# Reading a minibinder's interface with YlqD

Target, the YlqD protein from Bacillaceae (possibly one domain of it): MKILQTVVVKQILTENSRNELLEKYRSKKRQLEKETDQLRFELRKFEKSKKFQPENVRKHFEKEIQMRQEKIKLLDFQCEQLHMLPLGSELKETEVQALIDVNVGDRWDELVNGKTIIIKDGIVAEIRER

Starting binder, an 87-residue minibinder: MSKEEKLEKKLEEKVEEFFKEVEETLPDNEELREEIYEIFEEGLEKGEYDEIYRKMSKIAKKLKNIKLAEALFDVMRELFKLIFNEQ

In silico complex, binder last:
Amino acid sequence: MKILQTVVVKQILTENSRNELLEKYRSKKRQLEKETDQLRFELRKFEKSKKFQPENVRKHFEKEIQMRQEKIKLLDFQCEQLHMLPLGSELKETEVQALIDVNVGDRWDELVNGKTIIIKDGIVAEIRER
Amino acid sequence: MSKEEKLEKKLEEKVEEFFKEVEETLPDNEELREEIYEIFEEGLEKGEYDEIYRKMSKIAKKLKNIKLAEALFDVMRELFKLIFNEQ
Repeated sequence: MKILQTVVVKQILTENSRNELLEKYRSKKRQLEKETDQLRFELRKFEKSKKFQPENVRKHFEKEIQMRQEKIKLLDFQCEQLHMLPLGSELKETEVQALIDVNVGDRWDELVNGKTIIIKDGIVAEIRER
Repeated sequence: MSKEEKLEKKLEEKVEEFFKEVEETLPDNEELREEIYEIFEEGLEKGEYDEIYRKMSKIAKKLKNIKLAEALFDVMRELFKLIFNEQ
């Protein structure tokens, strides 16, 4: 009989994988900065074209800018935290599903203890039985 | 189960693993442990993932143990996914 088992996938932190993660976070940060600049430009353009501005319109733009600035701070922290981890750290990337065989006589606790796949620079480096 | 529910369940699993590491690595620092527990209890109850992230970022440099830092990074990655609606 076959059942599904969740398998944890971890990535070893190498200089290469660290740089890939940093670029992912930096790319998201650059996108948020671009959106912030566009919001500031649109607000200034709106204010310039109208003599009277409803306060709720200005506050809406300011809220949207503030939300993005807060997300940028979170990304900066994530980059700092990543630099604090030593190379060789095992970071959980994802989970996958595996089909496993269940036979009469199998130890249930061994079957339900999930396996872990360790990836190093895109290559399966270890399959850990746990 | 919805995408958000899956992310929240995964976050809860990682928080549980993190708290286990906190208990194992900080047995004599009740003040720091209680600060950590309060941050997560309050933020998870209110769904304020940004606040958990922000508060834990200030505490992270006090966490010197490598296994504890790994567990925290895993939690912060799950929080990030919820905050940014990513997988």

The target's site comprises helical residues Y25, K28 and L32, a helical stretch from E70 to M84, loop residues L85 and P86, and strand residues between S89 and E95. All structures and binding outcomes here are computed, not measured. Each design mutates the parent, the best binder so far.

## E86R

Binder loop residue E86 forms a salt bridge with target K28. Would E86R bind more weakly than the parent, or more strongly?

Result: More weakly, by prediction. The arginine's position is uncertain, but it probably trades attraction to K28 for repulsion.

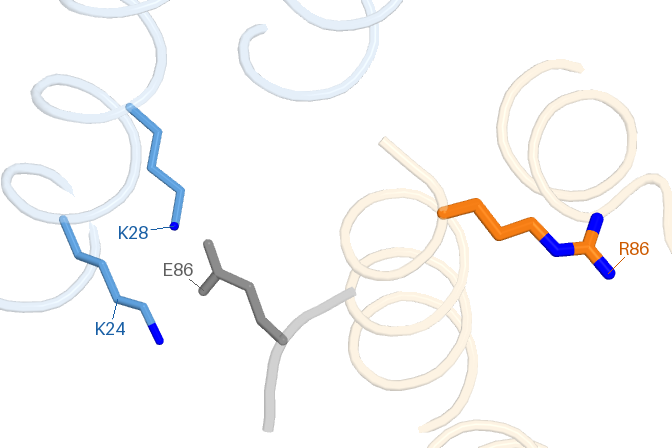
E86R overlaid on the parent's pose near target K24 and K28, with the old side chain gray, the new orange and target residues blue. These views use one predicted model apiece and draw its polar contacts as dashes; the discussion ignores those that don't recur across predictions.

## K10E

K10, on binder helix 1, only grazes target E95. How does K10E stack up against the parent?

Result: Roughly level in predicted binding, so K10 stays. The glutamate cannot be placed reliably; this marginal contact seems to matter little.

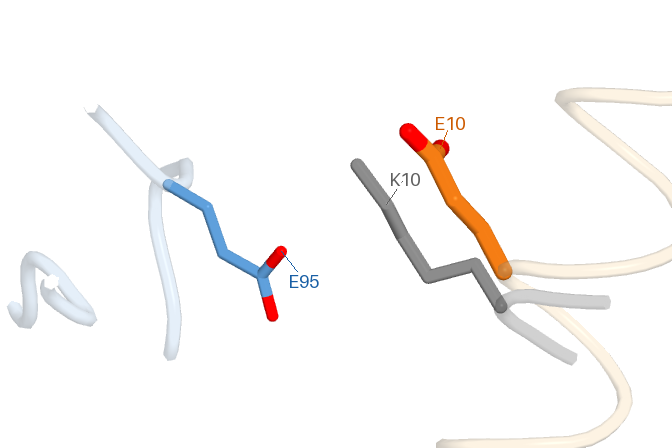
K10E beside target E95.

## Y53V

Y53, on binder helix 3, rests against target L74 and F77. Would Y53V disrupt binding?

Result: No, predicted binding improves greatly, and this becomes the parent. Valine keeps both contacts, and binder F80 gains target Q78. A smaller hydrophobic side chain may let the helices settle together.

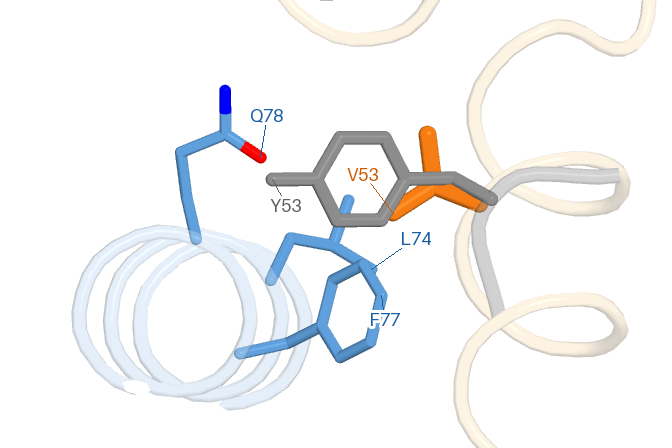
Y53V with target L74, F77 and Q78.

## K14E

K14, on binder helix 1, lies near the similarly charged target K92. What is the effect of K14E?

Result: Favourable: modelled binding improves, and E14 is kept. It forms a salt bridge with K92, while binder R77 loses one with target E93. Turning repulsion into attraction likely explains the gain.

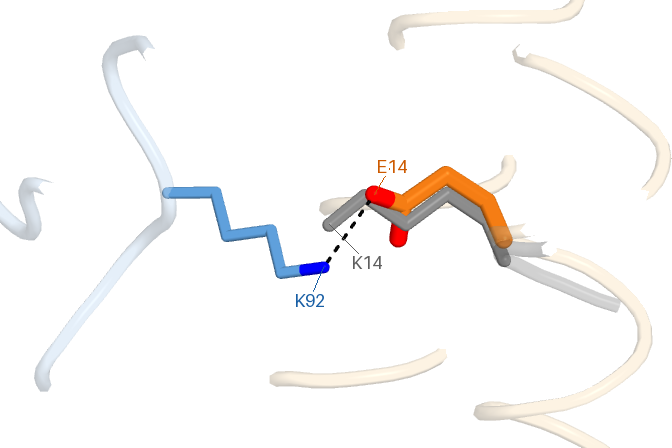
K14E beside target K92.

## M76Y+I83E

On binder helix 4, M76 contacts target F77, and I83 brushes target K71 and L74. How does M76Y+I83E change binding?

Result: It sharply erodes predicted binding and is dropped. Y76 touches target F77 and Q81, with a backbone hydrogen bond to Q78. E83 meets target L74, and binder A60 loses F77. Extra bulk or charge against a hydrophobic surface could be responsible.

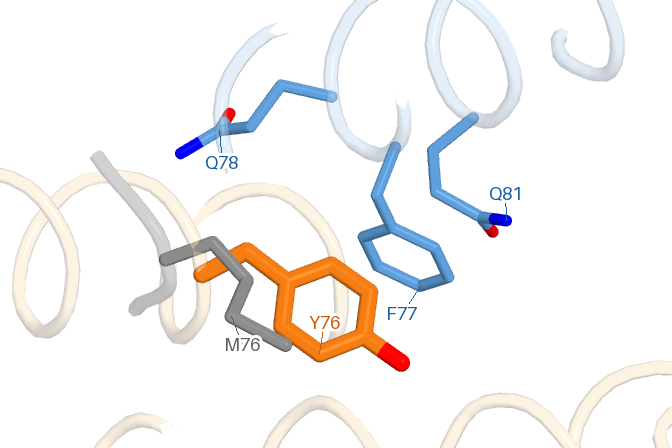
M76Y with target F77, Q78 and Q81.

## E14Q+F73L

Binder E14 pairs with target K92, while F73, on helix 4, nestles among target Y25, Q78, L82, L85 and L91. Should E14Q+F73L go forward?

Result: No, it is predicted to undermine binding. Q14 offers K92 only a hydrogen bond, and L73 no longer reaches Y25 or Q78. Either loss could matter.

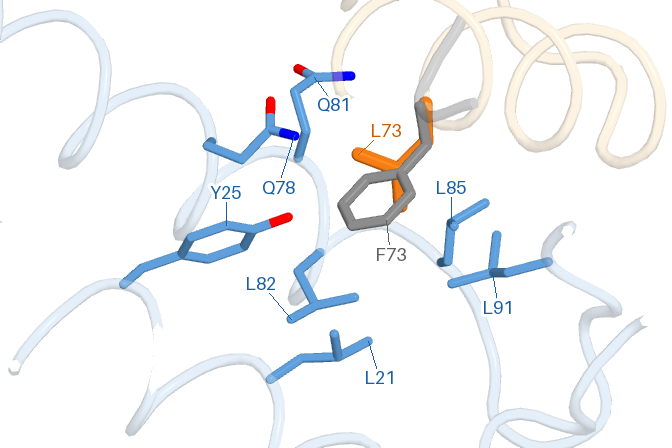
F73L amid target Y25, Q78, L82, L85 and L91.

## D50S

D50, on binder helix 3, has slight contact with target L74. Would D50S bind more weakly or more strongly?

Result: Probably neither, the prediction suggests, so D50 stays. Serine touches target E70, and contacts elsewhere come and go, apparently without net benefit.

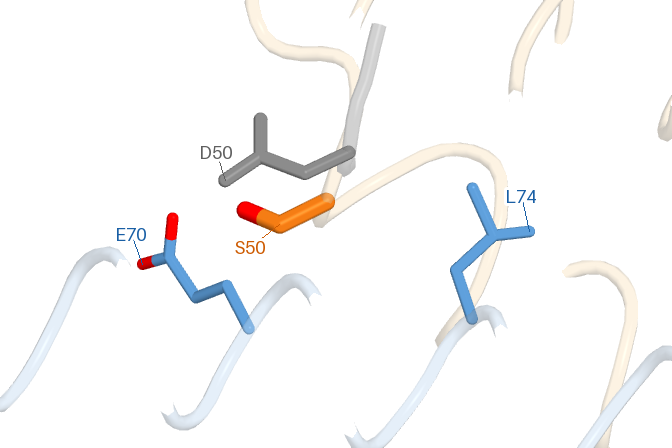
D50S near target E70 and L74.

## F84I

F84, on binder helix 4, lies against target L32, K71 and L75. How does F84I compare with the parent?

Result: About level in computed binding, so F84 stays. Isoleucine merely skims K71, suggesting that the ring contributes less than its contacts imply.

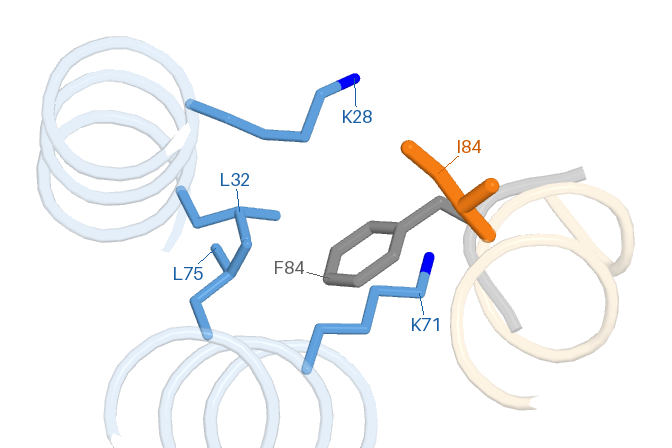
F84I with target K28, L32, K71 and L75.

## I66L

I66, on binder helix 4, touches target P86. Would I66L disrupt binding?

Result: No, predicted binding looks undisturbed, and the parent stands. Leucine keeps the contact, so either hydrophobic shape seems adequate.

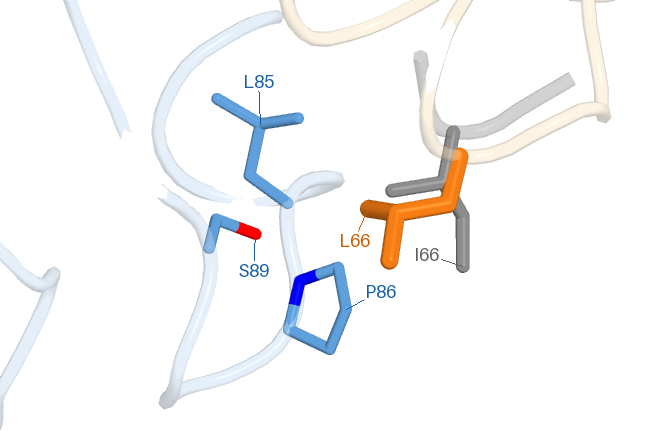
I66L near target L85, P86 and S89.

## E70A+E86V

Binder E70, on helix 4, lies along target S89, E90 and L91, hydrogen bonding to E90's backbone. Binder E86 pairs with target K28. What effect does E70A+E86V have?

Result: Unfavourable: modelled binding suffers, and the pair is dropped. A70 hardly reaches the strand, V86 makes no lasting contact, and binder V53, A60 and M76 lose target F77. Losing either glutamate could explain the decline.

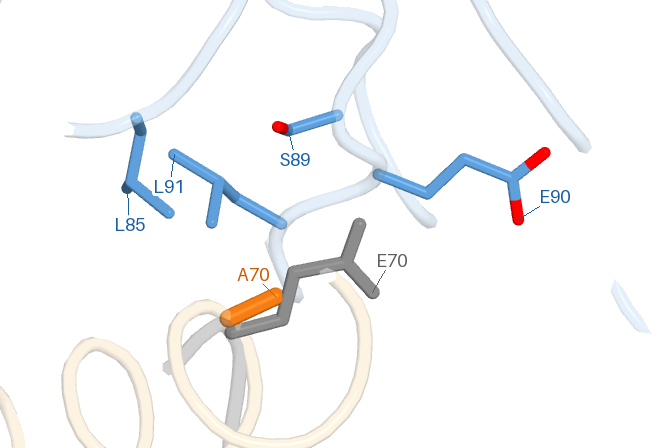
E70A with target L85, S89, E90 and L91.

## N29D+R77Q

Binder loop residue N29 makes no consistent target contact; R77, on helix 4, hydrogen bonds to target K92's backbone. How does N29D+R77Q change binding?

Result: It boosts predicted binding, and both mutations enter the parent. Q77 keeps the backbone bond and adds one to target Y25, while D29 stays out of contact. The added bond is a plausible cause, but neither mutation is tested alone.

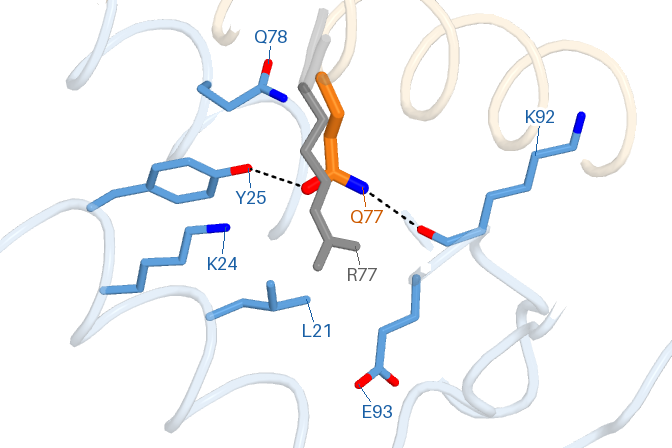
R77Q with target Y25, Q78, K92 and E93.

## I83V

Binder I83 now sits against target K71 and L74. Should I83V go forward?

Result: Yes, it is expected to strengthen binding and is kept. Valine retains both contacts, and binder M56 gains target F77. Trimming one methyl group may allow a closer fit.

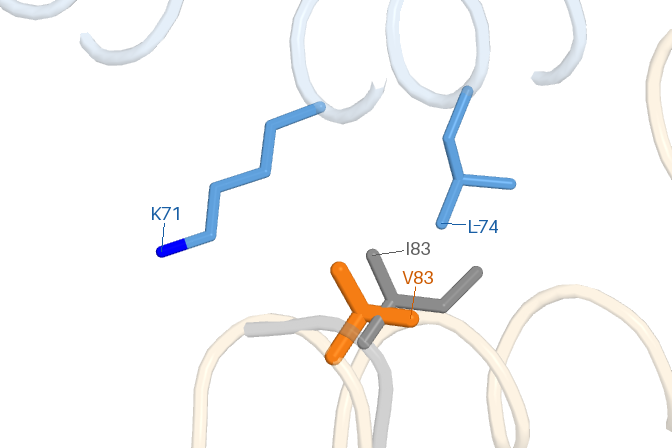
I83V beside target K71 and L74.

## V53F

Binder V53 contacts target K73 and L74. Would V53F weaken binding or strengthen it?

Result: Weaken it greatly, by prediction, so V53 stays. Phenylalanine touches the same residues, but binder M56 and L72 lose target F77, and binder D50 loses target E70. Like the original tyrosine, the ring may prop the helices apart.

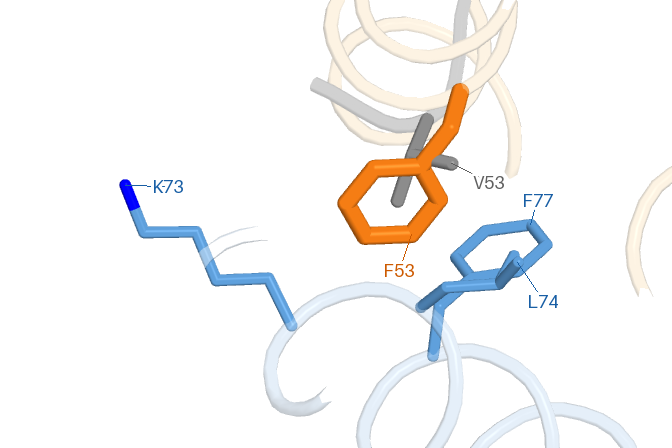
V53F with target K73, L74 and F77.

## F84N

Binder F84 still meets target L32, K71 and L75. How does F84N stack up against the parent?

Result: Roughly level in predicted binding, so F84 stays. Asparagine gives up both leucines and hydrogen bonds to K71. With isoleucine also tolerated, the ring appears dispensable.

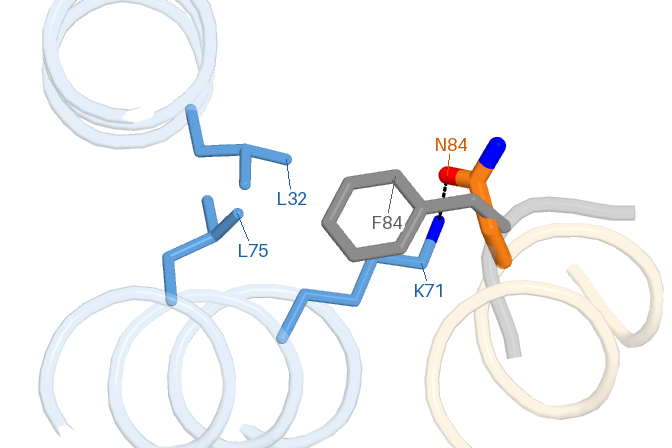
F84N with target L32, K71 and L75.

## M76W

Binder M76 leans on target F77. Would M76W disrupt binding?

Result: Yes, modelled binding weakens, so M76 stays. Tryptophan touches F77, but binder M56 and A60 no longer do. A large ring probably crowds its neighbours away, which also fits the tyrosine design.

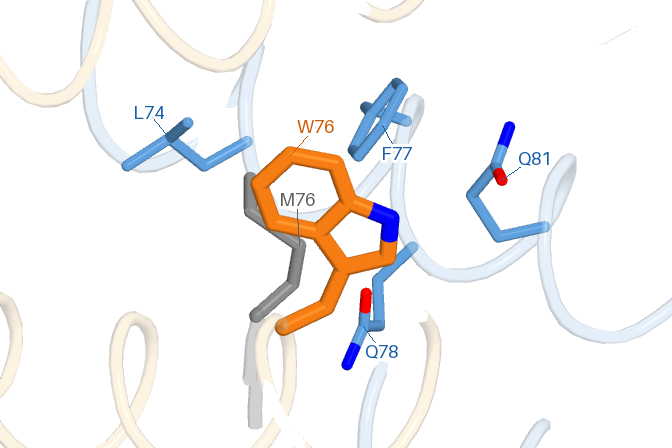
M76W with target L74, F77, Q78 and Q81.

## D50Q

Binder D50 now touches the similarly charged target E70. What is the effect of D50Q?

Result: Neutral in the prediction, so D50 stays. Glutamine keeps the contact without the charge. As with serine, removing the acid brings no clear gain, perhaps because water screens any repulsion.

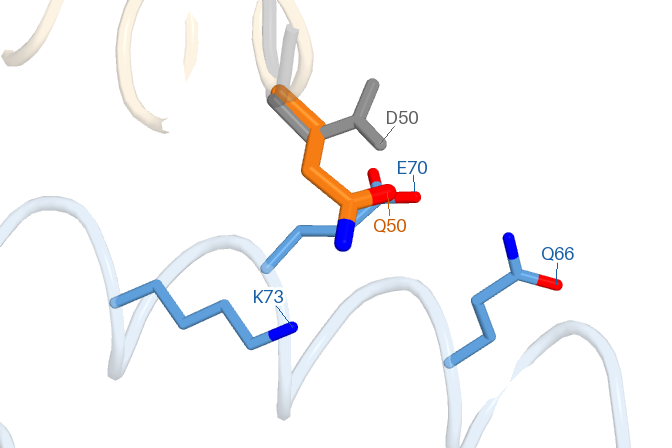
D50Q near target Q66, E70 and K73.

## F73L

Binder F73 contacts target Q78, L82, L85 and L91, with a backbone hydrogen bond to Q78. How does F73L alone change binding?

Result: It severely erodes predicted binding, so F73 stays. Leucine loses L85 and the hydrogen bond; binder E70 also loses target L91, and binder Q77 its bond to target Q78. Leucine seems too small for this hollow, which may also explain the decline with E14Q+F73L.

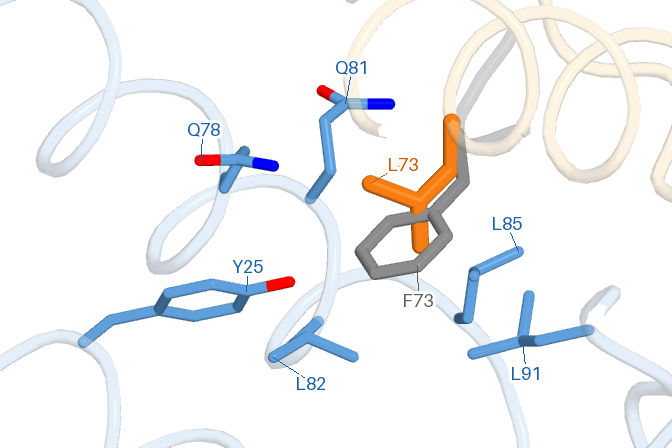
F73L amid target Y25, Q78, Q81, L82, L85 and L91.

## What this target wants

The best design carries K14E+N29D+Y53V+R77Q+I83V and is predicted to bind far better than the start.

Its sequence: MSKEEKLEKKLEEEVEEFFKEVEETLPDDEELREEIYEIFEEGLEKGEYDEIVRKMSKIAKKLKNIKLAEALFDVMQELFKLVFNEQ

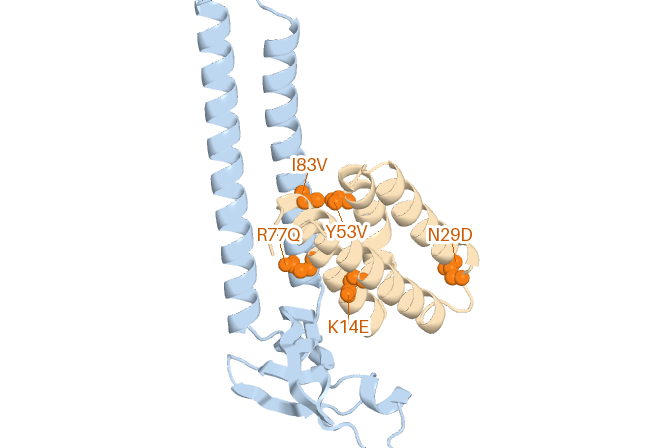
The final complex, with the target pale blue, the binder pale orange and side chains changed from the start as orange spheres.

The predictions favor a close hydrophobic fit along binder helices 3 and 4. They prefer phenylalanine to leucine at binder 73, against target L82, L85 and L91, and compact valines at 53 and 83, beside target L74. Methionine suits 76, joining binder M56, S57, A60 and L72 around target F77. Binder F80 and D74 also make contacts but are never varied.

Among polar contacts, the predictions favor glutamates at binder 14 and 86, facing target K92 and K28. Glutamate at binder 70 and glutamine at 77 look useful, though each is tested only alongside another mutation. Binder positions 10, 50, 66 and 84 tolerate the substitutions tried.

The predictions argue against aromatic rings at binder 53, tryptophan and perhaps tyrosine at 76, positive charges facing target K28 or K92, and, less certainly, an acid at binder 83.